The target is a bacterial sensory transduction regulator from Shewanella, and the sequence used here may be a single domain of it. The site combines helix, strand and loop surfaces, including the end of the chain.

Target sequence: MSFSDQDAFLAEVLNNKVDKEDIPEKVSTELIENITTRELVNLLNDFSFCNAQIDLDDGDSIFSVSVEAARLLFFSNNSWSAHCGVDFFGVMVTIPLGFDTDFISKFNQNTKIGRLYTINQSCEATIYRVDVHLTGGVSKRHIYYMIKTFIDCFKQLYAGLLAKEGVYEQ

Starting design, a 73-residue minibinder: DDADEIIEAFRRLKEALRERIRAIRRRIREAEEDGDDEERERLRELLRRLIRALFRMLSSLLERLIARLAKRQ

Structure prediction before any mutation:
């Protein structure tokens, strides 16, 4: 990706807007400090994510949602299940073709949500990740909006990657 | 350990698919030089499919890696 092309791609991704009117009015505004995987899956299922499919793995503190060709991973550092909630979880997705360090630095300096970083020094793949902390109280509506904004930003990164690799629209 | 094996599998798979992507991009440039719009678009669709396959395959390996790291807490 040339320097000029990278700057144009960054501008498009960073100017992504989320239509807040798509968020249902009935999503609770009650503050919570803890959320189970069942509650989070129910929250995500109440809203249309593009072709989202939710896979629960009861043996681990991880589940996934499919968006485009990728899987978004939801995880926590503590025991997390349908009946055991957490006060923190992360959402991440792998971008296997990656971005160079200059792009990652510029994105991280300007992004409103999430961070890009490279896993392992020998890998070229980039992780896009956001952390959600519930300590102090957040609403389920806030959590939904954070996740929707993160997913919308990821879709722009994915479209930009396809454009970079020569899979342009006509 | 198992995490290291997953990282190595991730690296090998990524490199193999990236080499195929490079080859397709060369063929796209050749089709452009020849003015063969049909072949260019066919190759772009193939490239799109390979990038999608790369996302699916590597995401599965990363899920296994994260599961291993989560068990260390």
């Amino acid at each position: 990706m040339s320097f000029s092309d990278q700057d144009a791609f960054l501008a498009e991704v960073l100017n992504n807007k989320v239509d807040k009117e798509d968020i249902p009015e009935k999503v609770s505004t009650e503050l919570i400090e803890n959320i189970t995987t069942r509650e989070l899956v129910n929250l995500l299922n109440d809203f249309s994510f593009c072709n989202a499919q939710i896979d629960l793995d009861d043996g681990d503190s991880i589940f996934s949602v499919s968006v485009e060709a990728a899987r978004l991973l939801f995880f926590s550092n503590n025991s997390w299940s349908a009946h055991c909630g957490v006060d923190f979880f992360g959402v991440m997705v792998t971008i296997p073709l990656g971005f160079d360090t200059d792009f990652i630095s510029k994105f991280n300096q300007n992004t409103k949500i999430g961070r890009l970083y490279t896993i392992n020094q020998s890998c070229e793949a980039t992780i896009y990740r956001v952390d959600v902390h519930l300590t102090g109280g957040v609403s389920k509506r806030h959590i939904y909006y954070m996740i929707k904004t993160f997913i919308d930003c990821f879709k722009q990164l994915y479209a930009g990657l396809l454009a970079k690799e020569g899979v342009y629209e006509q | 350990d198992d995490a290291d094996e997953i990282i190595e599998a991730f690296r090998r798979l990524k490199e193999a698919l990236r080499e195929r992507i490079r080859a397709i991009r060369r063929r796209i440039r050749e089709a452009e030089e020849d003015g063969d719009d049909e072949e260019r678009e066919r190759l772009r669709e193939l490239l799109r499919r390979l990038i999608r396959a790369l996302f699916r395959m590597l995401s599965s390996l990363l899920e296994r890696l994260i599961a291993r790291l989560a068990k260390r807490q």

The site spans the target's strand residues Arg71, Thr94 and Ile95, the loops around Pro96 and Cys123, the helix bearing Tyr158 to Glu165, and the tail from Gly166 to Gln170. All structures and binding effects here are model predictions, which experiments might not reproduce.

Every replacement is in the binder. Each variant is made from, and compared with, the best design so far, called the parent. The first parent is the starting design, which has no reliable modelled placement on the target.

## Variant 1

Applied to this binder, p.Leu54Met is predicted to benefit binding. A defined complex appears, with Met54, in binder helix 2, resting against target Leu97. Methionine is hydrophobic like leucine but longer and unbranched, which may help it fit this loop. The variant becomes the parent.

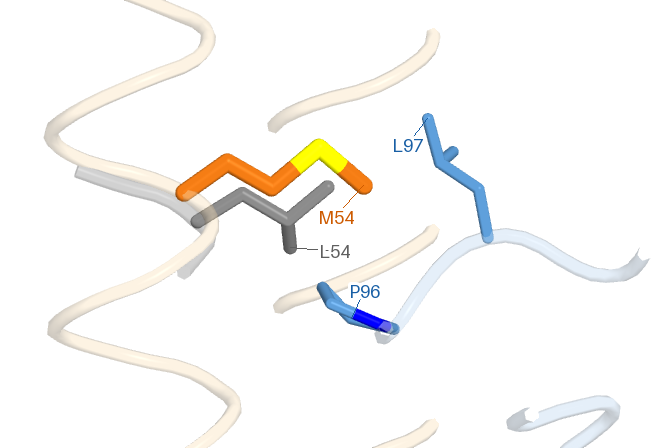
The p.Leu54Met replacement near target Pro96 and Leu97, with the old side chain gray, the new one orange and target residues blue. In every panel, a dashed line is a polar contact in that particular model; a bond that most other predictions lack is treated as absent in the text.

## Variant 2

Carrying p.Arg11Tyr/p.Arg18Val/p.Arg25Tyr, the binder is predicted to bind less well than the parent. All three sit in helix 1. In the parent, Arg11 lies against target Ser122 and hydrogen-bonds to its backbone, Arg18 grazes target Leu97 and Gly98, and Arg25 forms a salt bridge with target Glu165. The variant has no dependable placement. Losing flexible, positive side chains may be the cause, but none can be singled out.

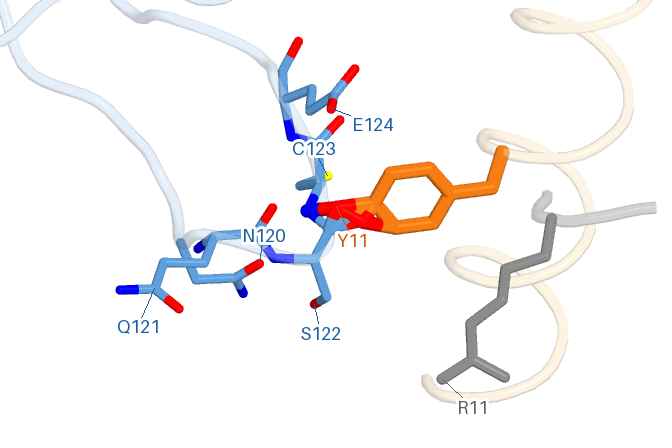
The p.Arg11Tyr replacement beside target residues Asn120 to Glu124.

## Variant 3

In the p.Phe10Val/p.Arg25Val/p.Arg40Tyr/p.Arg48Asn variant, predicted recognition of the target is poorer than in the parent. Before the change, binder Phe10 packs against target Cys123 and binder Arg48 against target Val167, while Arg25 pairs with target Glu165 and Arg40 only brushes target Glu169. Afterward the model cannot place the binder with confidence. The shorter side chains at 10, 25 and 48 may fall short of their partners.

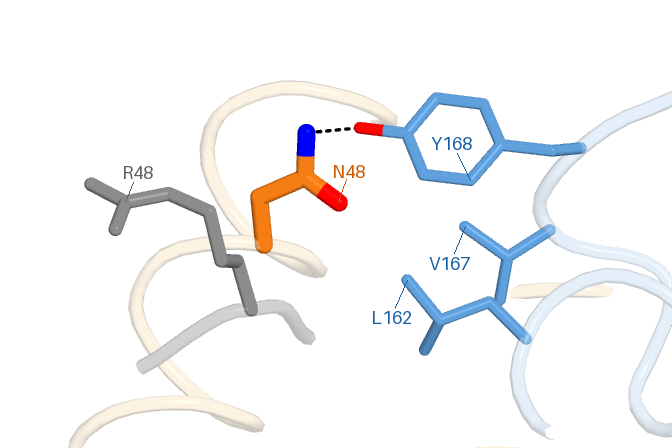
The p.Arg48Asn replacement with target Leu162, Val167 and Tyr168.

## Variant 4

The combination p.Leu47Met/p.Phe55Ile/p.Leu58Glu/p.Glu63Ile is predicted to be detrimental to binding. It alters much of the contact face of helix 2. In the parent, Leu47 covers target Gly166 and Val167, and Phe55 nestles among target Ile95, Pro96, Phe154, Tyr158 and Leu161. Binder Leu58 rests on target Pro96, and binder Glu63 lies against target Leu73 and forms a salt bridge with target Arg71.

No reliable complex remains. Removing an aromatic ring from a hydrophobic pocket, putting a charge against proline and breaking an ion pair are all plausible causes.

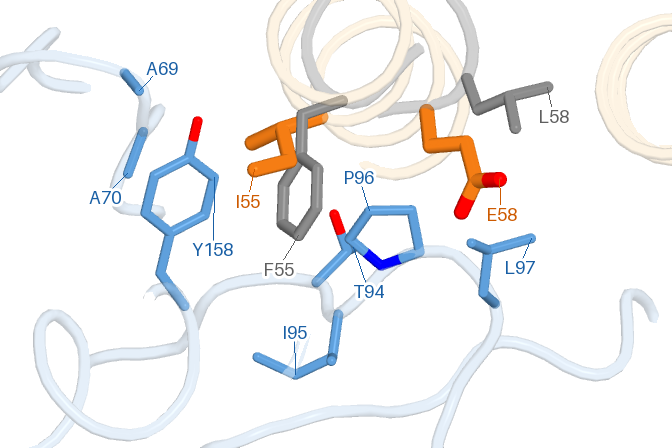
The p.Phe55Ile and p.Leu58Glu replacements among target Ala69, Ala70, Thr94 to Leu97 and Tyr158.

## Variant 5

With p.Arg25Thr, the binder is impaired in predicted binding relative to the parent. This replacement alone removes the helix 1 salt bridge to target Glu165 and leaves the placement uncertain. Threonine is polar but probably too short to reach the glutamate. Position 25 may therefore have contributed to the losses in variants 2 and 3.

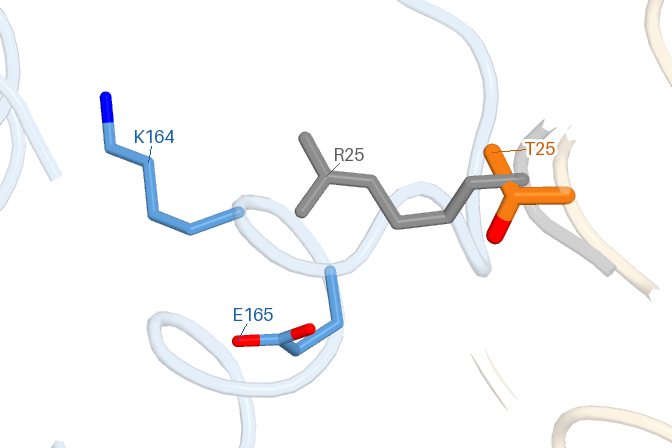
The p.Arg25Thr replacement near target Lys164 and Glu165.

## Variant 6

In the p.Glu32Lys/p.Arg44Gln/p.Arg48Lys variant, predicted recognition is greatly improved over the parent. Glu32, in helix 1, has no lasting target contact, whereas Lys32 forms a salt bridge with target Glu169 and a hydrogen bond to the backbone of target Gln170.

In helix 2, Gln44 gives up the arginine's salt bridge to Glu169 but hydrogen-bonds to that residue's backbone, retaining the backbone bond to target Gly166 and the packing against target Val167. Lys48 still touches Val167 and adds target Leu162. Elsewhere, binder Phe10 reaches target Ala125 and binder Leu47 reaches target Glu165.

Swapping a negative charge for a positive one plausibly suits the acidic tail, though the credit belongs to the set. All three replacements are carried forward.

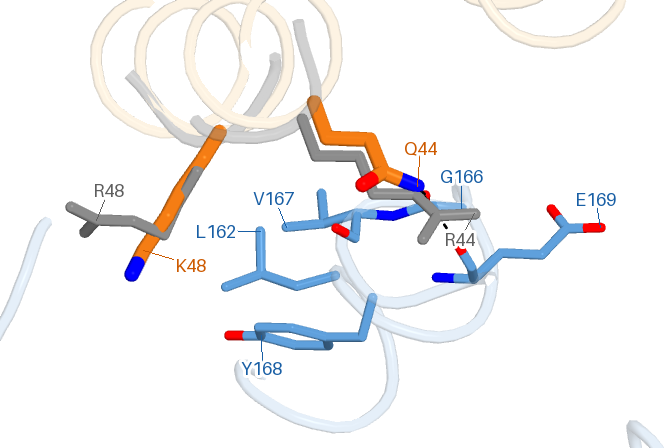
The p.Arg44Gln and p.Arg48Lys replacements against target Leu162 and Gly166 to Glu169.

## Variant 7

Applied to this parent, p.Ile7Lys/p.Ile21Glu/p.Leu62Glu is predicted to be highly detrimental to binding. Binder Ile7 packs against target Ser122 and Cys123, and binder Leu62 against target Thr94, but their charged successors hold no stable contact. Ile21 grazes target Leu97 and Glu165, while Glu21 grazes Leu97 and target Tyr168.

The binder shifts on the target. Its Arg25 trades the Glu165 salt bridge for backbone bonds to target Leu161 and Lys164, and its Lys32 picks up Glu165. Charges at formerly hydrophobic positions probably unsettle the fit. The parent stands.

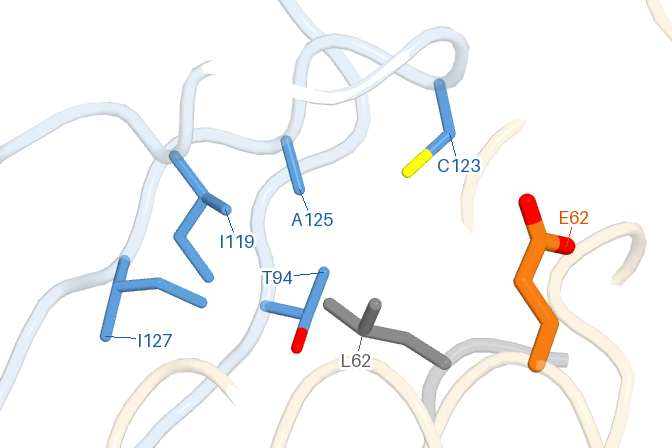
The p.Leu62Glu replacement with target Thr94, Ile119, Cys123, Ala125 and Ile127.

## Variant 8

Carrying p.Ile21Arg, the binder is expected to bind less well than the parent. Where isoleucine hardly meets target Leu97 and Glu165, arginine packs against both and forms a salt bridge with Glu165. Binder Lys14 and Arg18 also gain polar contacts with target Cys123 and Glu124, respectively, while binder Arg25 stops packing against Glu165.

These contacts do not explain the decline. Since both charged residues tried at 21 occur in poorer variants, this helix 1 position may prefer a hydrophobic side chain.

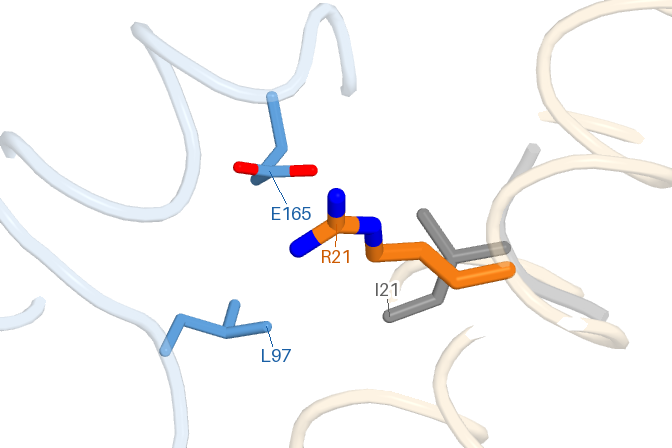
The p.Ile21Arg replacement beside target Leu97 and Glu165.

## Variant 9

In the p.Gln44Glu variant, modelled recognition is far poorer than in the parent, and no trustworthy placement survives. Binder Gln44 hydrogen-bonds to the backbones of target Gly166 and Glu169 and lies against Val167. Glutamate has nearly the same shape but, unlike glutamine or the earlier arginine, cannot donate a side-chain hydrogen bond. That loss, along with a negative charge near Glu169, probably explains the result.

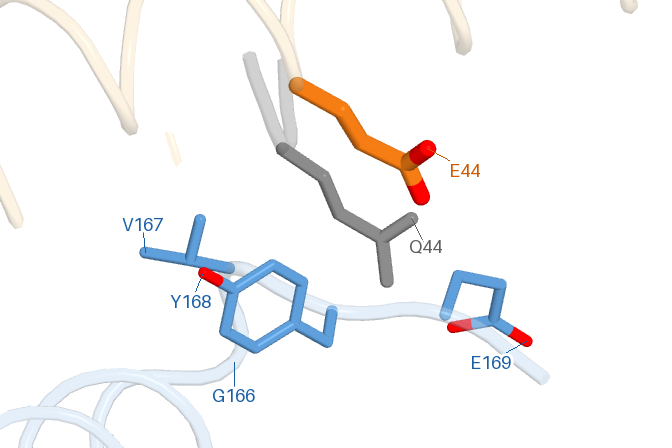
The p.Gln44Glu replacement along target residues Gly166 to Glu169.

## Variant 10

The set p.Arg40Gln/p.Arg64Phe/p.Ala67Ser, all in helix 2, is predicted to be very detrimental to binding. Position 40 skims target Glu169 and Gln170 before and after, position 64 stays clear of the target, and Ser67 gains only a glancing contact with target Ile62. Binder Lys14 adds bonds to target Cys123 and Glu124, and binder Phe55 reaches target Ala69. Nothing in these contacts accounts for so large a drop.

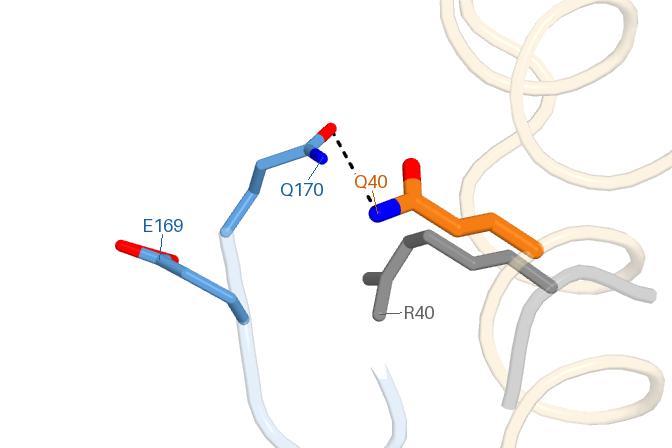
The p.Arg40Gln replacement near target Glu169 and Gln170.

## Variant 11

Carrying p.Ser60Pro, the binder is improved in predicted binding over the parent. Neither serine nor proline makes a steady target contact from this helix 2 position. Binder Phe55 gains packing against target Ala69 and binder Ile66 against target Ile127, while Arg25 and Met54 lose packing against target Glu165 and Pro96, respectively. Proline often bends a helix, so the benefit may come indirectly from a change in shape. This variant is the new parent.

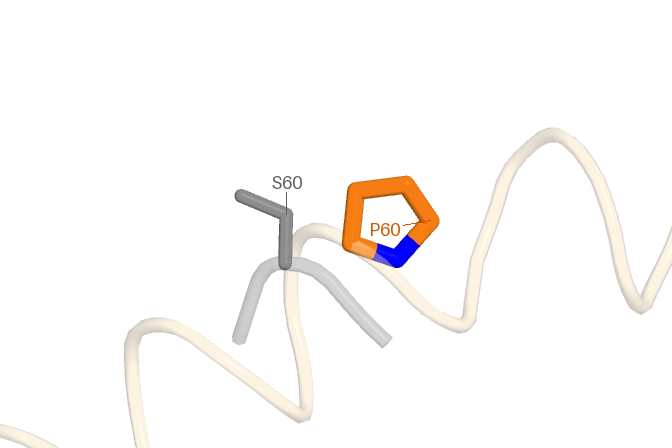
The p.Ser60Pro replacement, with no target residue near enough to be drawn.

## Variant 12

In the p.Phe10Tyr variant, predicted recognition is about equal to the parent's. The helix 1 ring packs against target Pro96 as phenylalanine and against target Cys123 as tyrosine. One contact seems to substitute for the other, and the parent is retained.

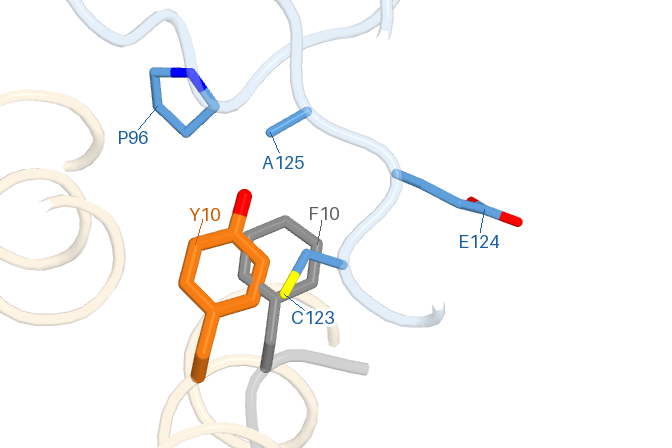
The p.Phe10Tyr replacement with target Pro96, Cys123, Glu124 and Ala125.

## Variant 13

Applied to this binder, p.Arg11Lys is predicted to be roughly neutral for binding. Arg11 has no persistent target contact in the current parent, whereas Lys11 leans on target Ser122. Both are long and positive, and the added contact apparently matters little. Arginine stays.

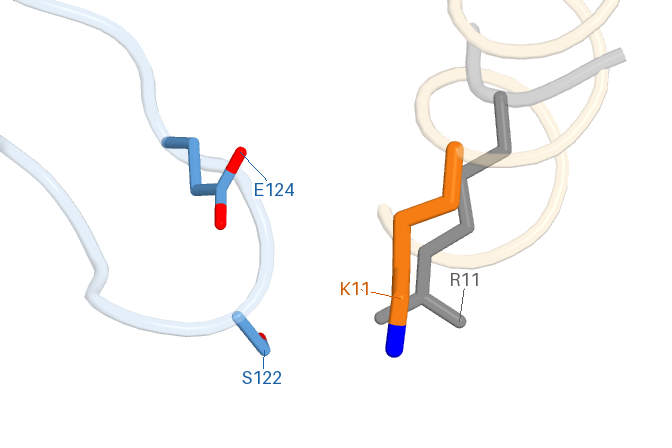
The p.Arg11Lys replacement next to target Ser122 and Glu124.

## Variant 14

With p.Phe10Tyr/p.Arg25Gln/p.Arg52Ala/p.Leu69Ala, the binder is predicted to bind better than the parent. The ring at 10 again moves from target Pro96 to Cys123, now also hydrogen-bonding to the Cys123 backbone. Gln25 replaces the salt bridge with hydrogen bonds to the side chain and backbone of target Glu165. Given the earlier tyrosine, valine and threonine results, this suggests that position 25 needs a long, flexible donor, not necessarily a charged one.

In helix 2, Arg52 packs against target Ala69, but Ala52 only skims that residue and target Tyr158. Binder position 69 has no steady contact either way. Binder Leu47 and Leu62 gain packing against target Gly166 and Cys123, respectively, and binder Ile66 leaves target Ile127.

Since p.Phe10Tyr alone is about neutral, the gain probably involves the other replacements or their combination. All four pass into the parent.

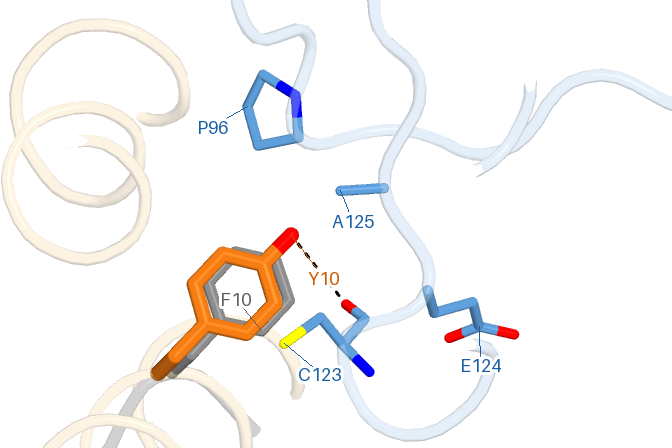
The p.Phe10Tyr replacement among target Pro96 and Cys123 to Ala125.

## Variant 15

In the p.Arg40Gln variant, modelled recognition is about the same as in the parent. Binder Arg40 hydrogen-bonds to target Gln170, and Gln40 to target Glu169 instead. Binder Arg11 and Lys14 gain hydrogen bonds to target Ser122 and Cys123, while Gln44 loses its backbone bond to Glu169 and Leu62 its packing against Cys123. These exchanges appear to balance, and the parent is kept. The result hints that the drop in variant 10 involves position 64 or 67, although the parents differ.

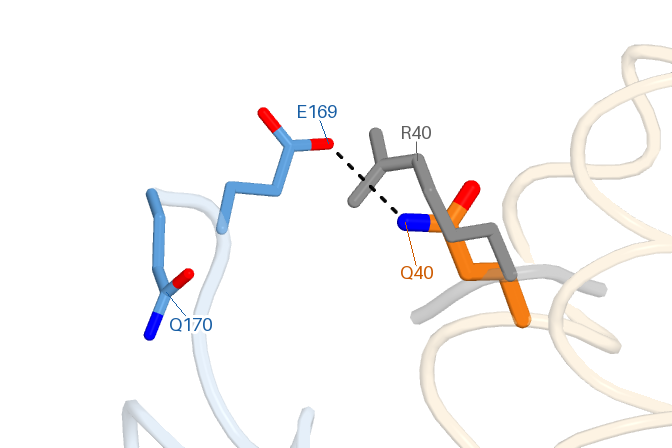
The p.Arg40Gln replacement beside target Glu169 and Gln170.

## What the predictions favor

The best design is variant 14, which has a confidently modelled interface and is predicted to bind far better than the start.

Final sequence: DDADEIIEAYRRLKEALRERIRAIQRRIREAKEDGDDEERERLQELLKRLIAAMFRMLSPLLERLIARAAKRQ

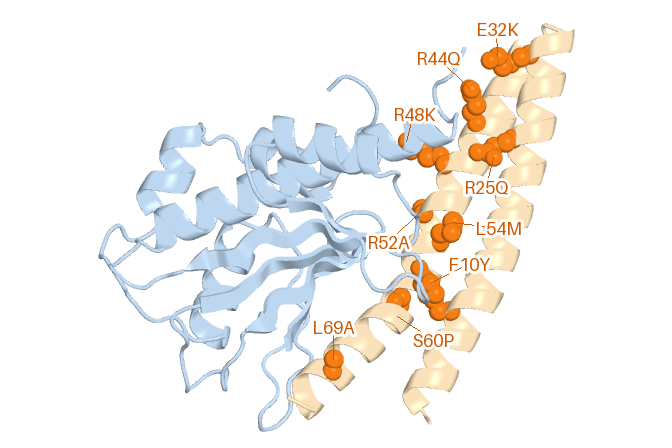
The whole final complex, with the target pale blue, the binder pale orange and side chains that differ from the start as orange spheres.

The predictions favor a hydrophobic face on binder helix 2. Phe55 fills the pocket around target Ile95, Pro96, Tyr158 and Leu161, and Met54 covers target Leu97. Binder Leu47, Ile51, Leu58 and Leu62 extend this face from target Val167 across to Thr94. Alongside it, binder Ser59 hydrogen-bonds to Thr94 and binder Glu63 pairs with target Arg71. Proline at 60 appears to help indirectly.

Toward the target's acidic end, the favored side chains are long hydrogen-bond donors: Gln25 for target Glu165, Lys32 for target Glu169 and Gln44 for the tail backbone, with Lys48 lying across target Leu162 and Val167. At the target's Ser122 to Glu124 loop, the binder offers an aromatic ring at 10 and a backbone hydrogen bond from Lys14. Positions 11 and 40 tolerate the conservative or polar swaps tried singly.

The predictions argue against threonine at 25, arginine at 21 and glutamate at 44. Less certainly, because these are tested only in combination, they also disfavor a smaller side chain at 55 and charges at 7, 58 and 62.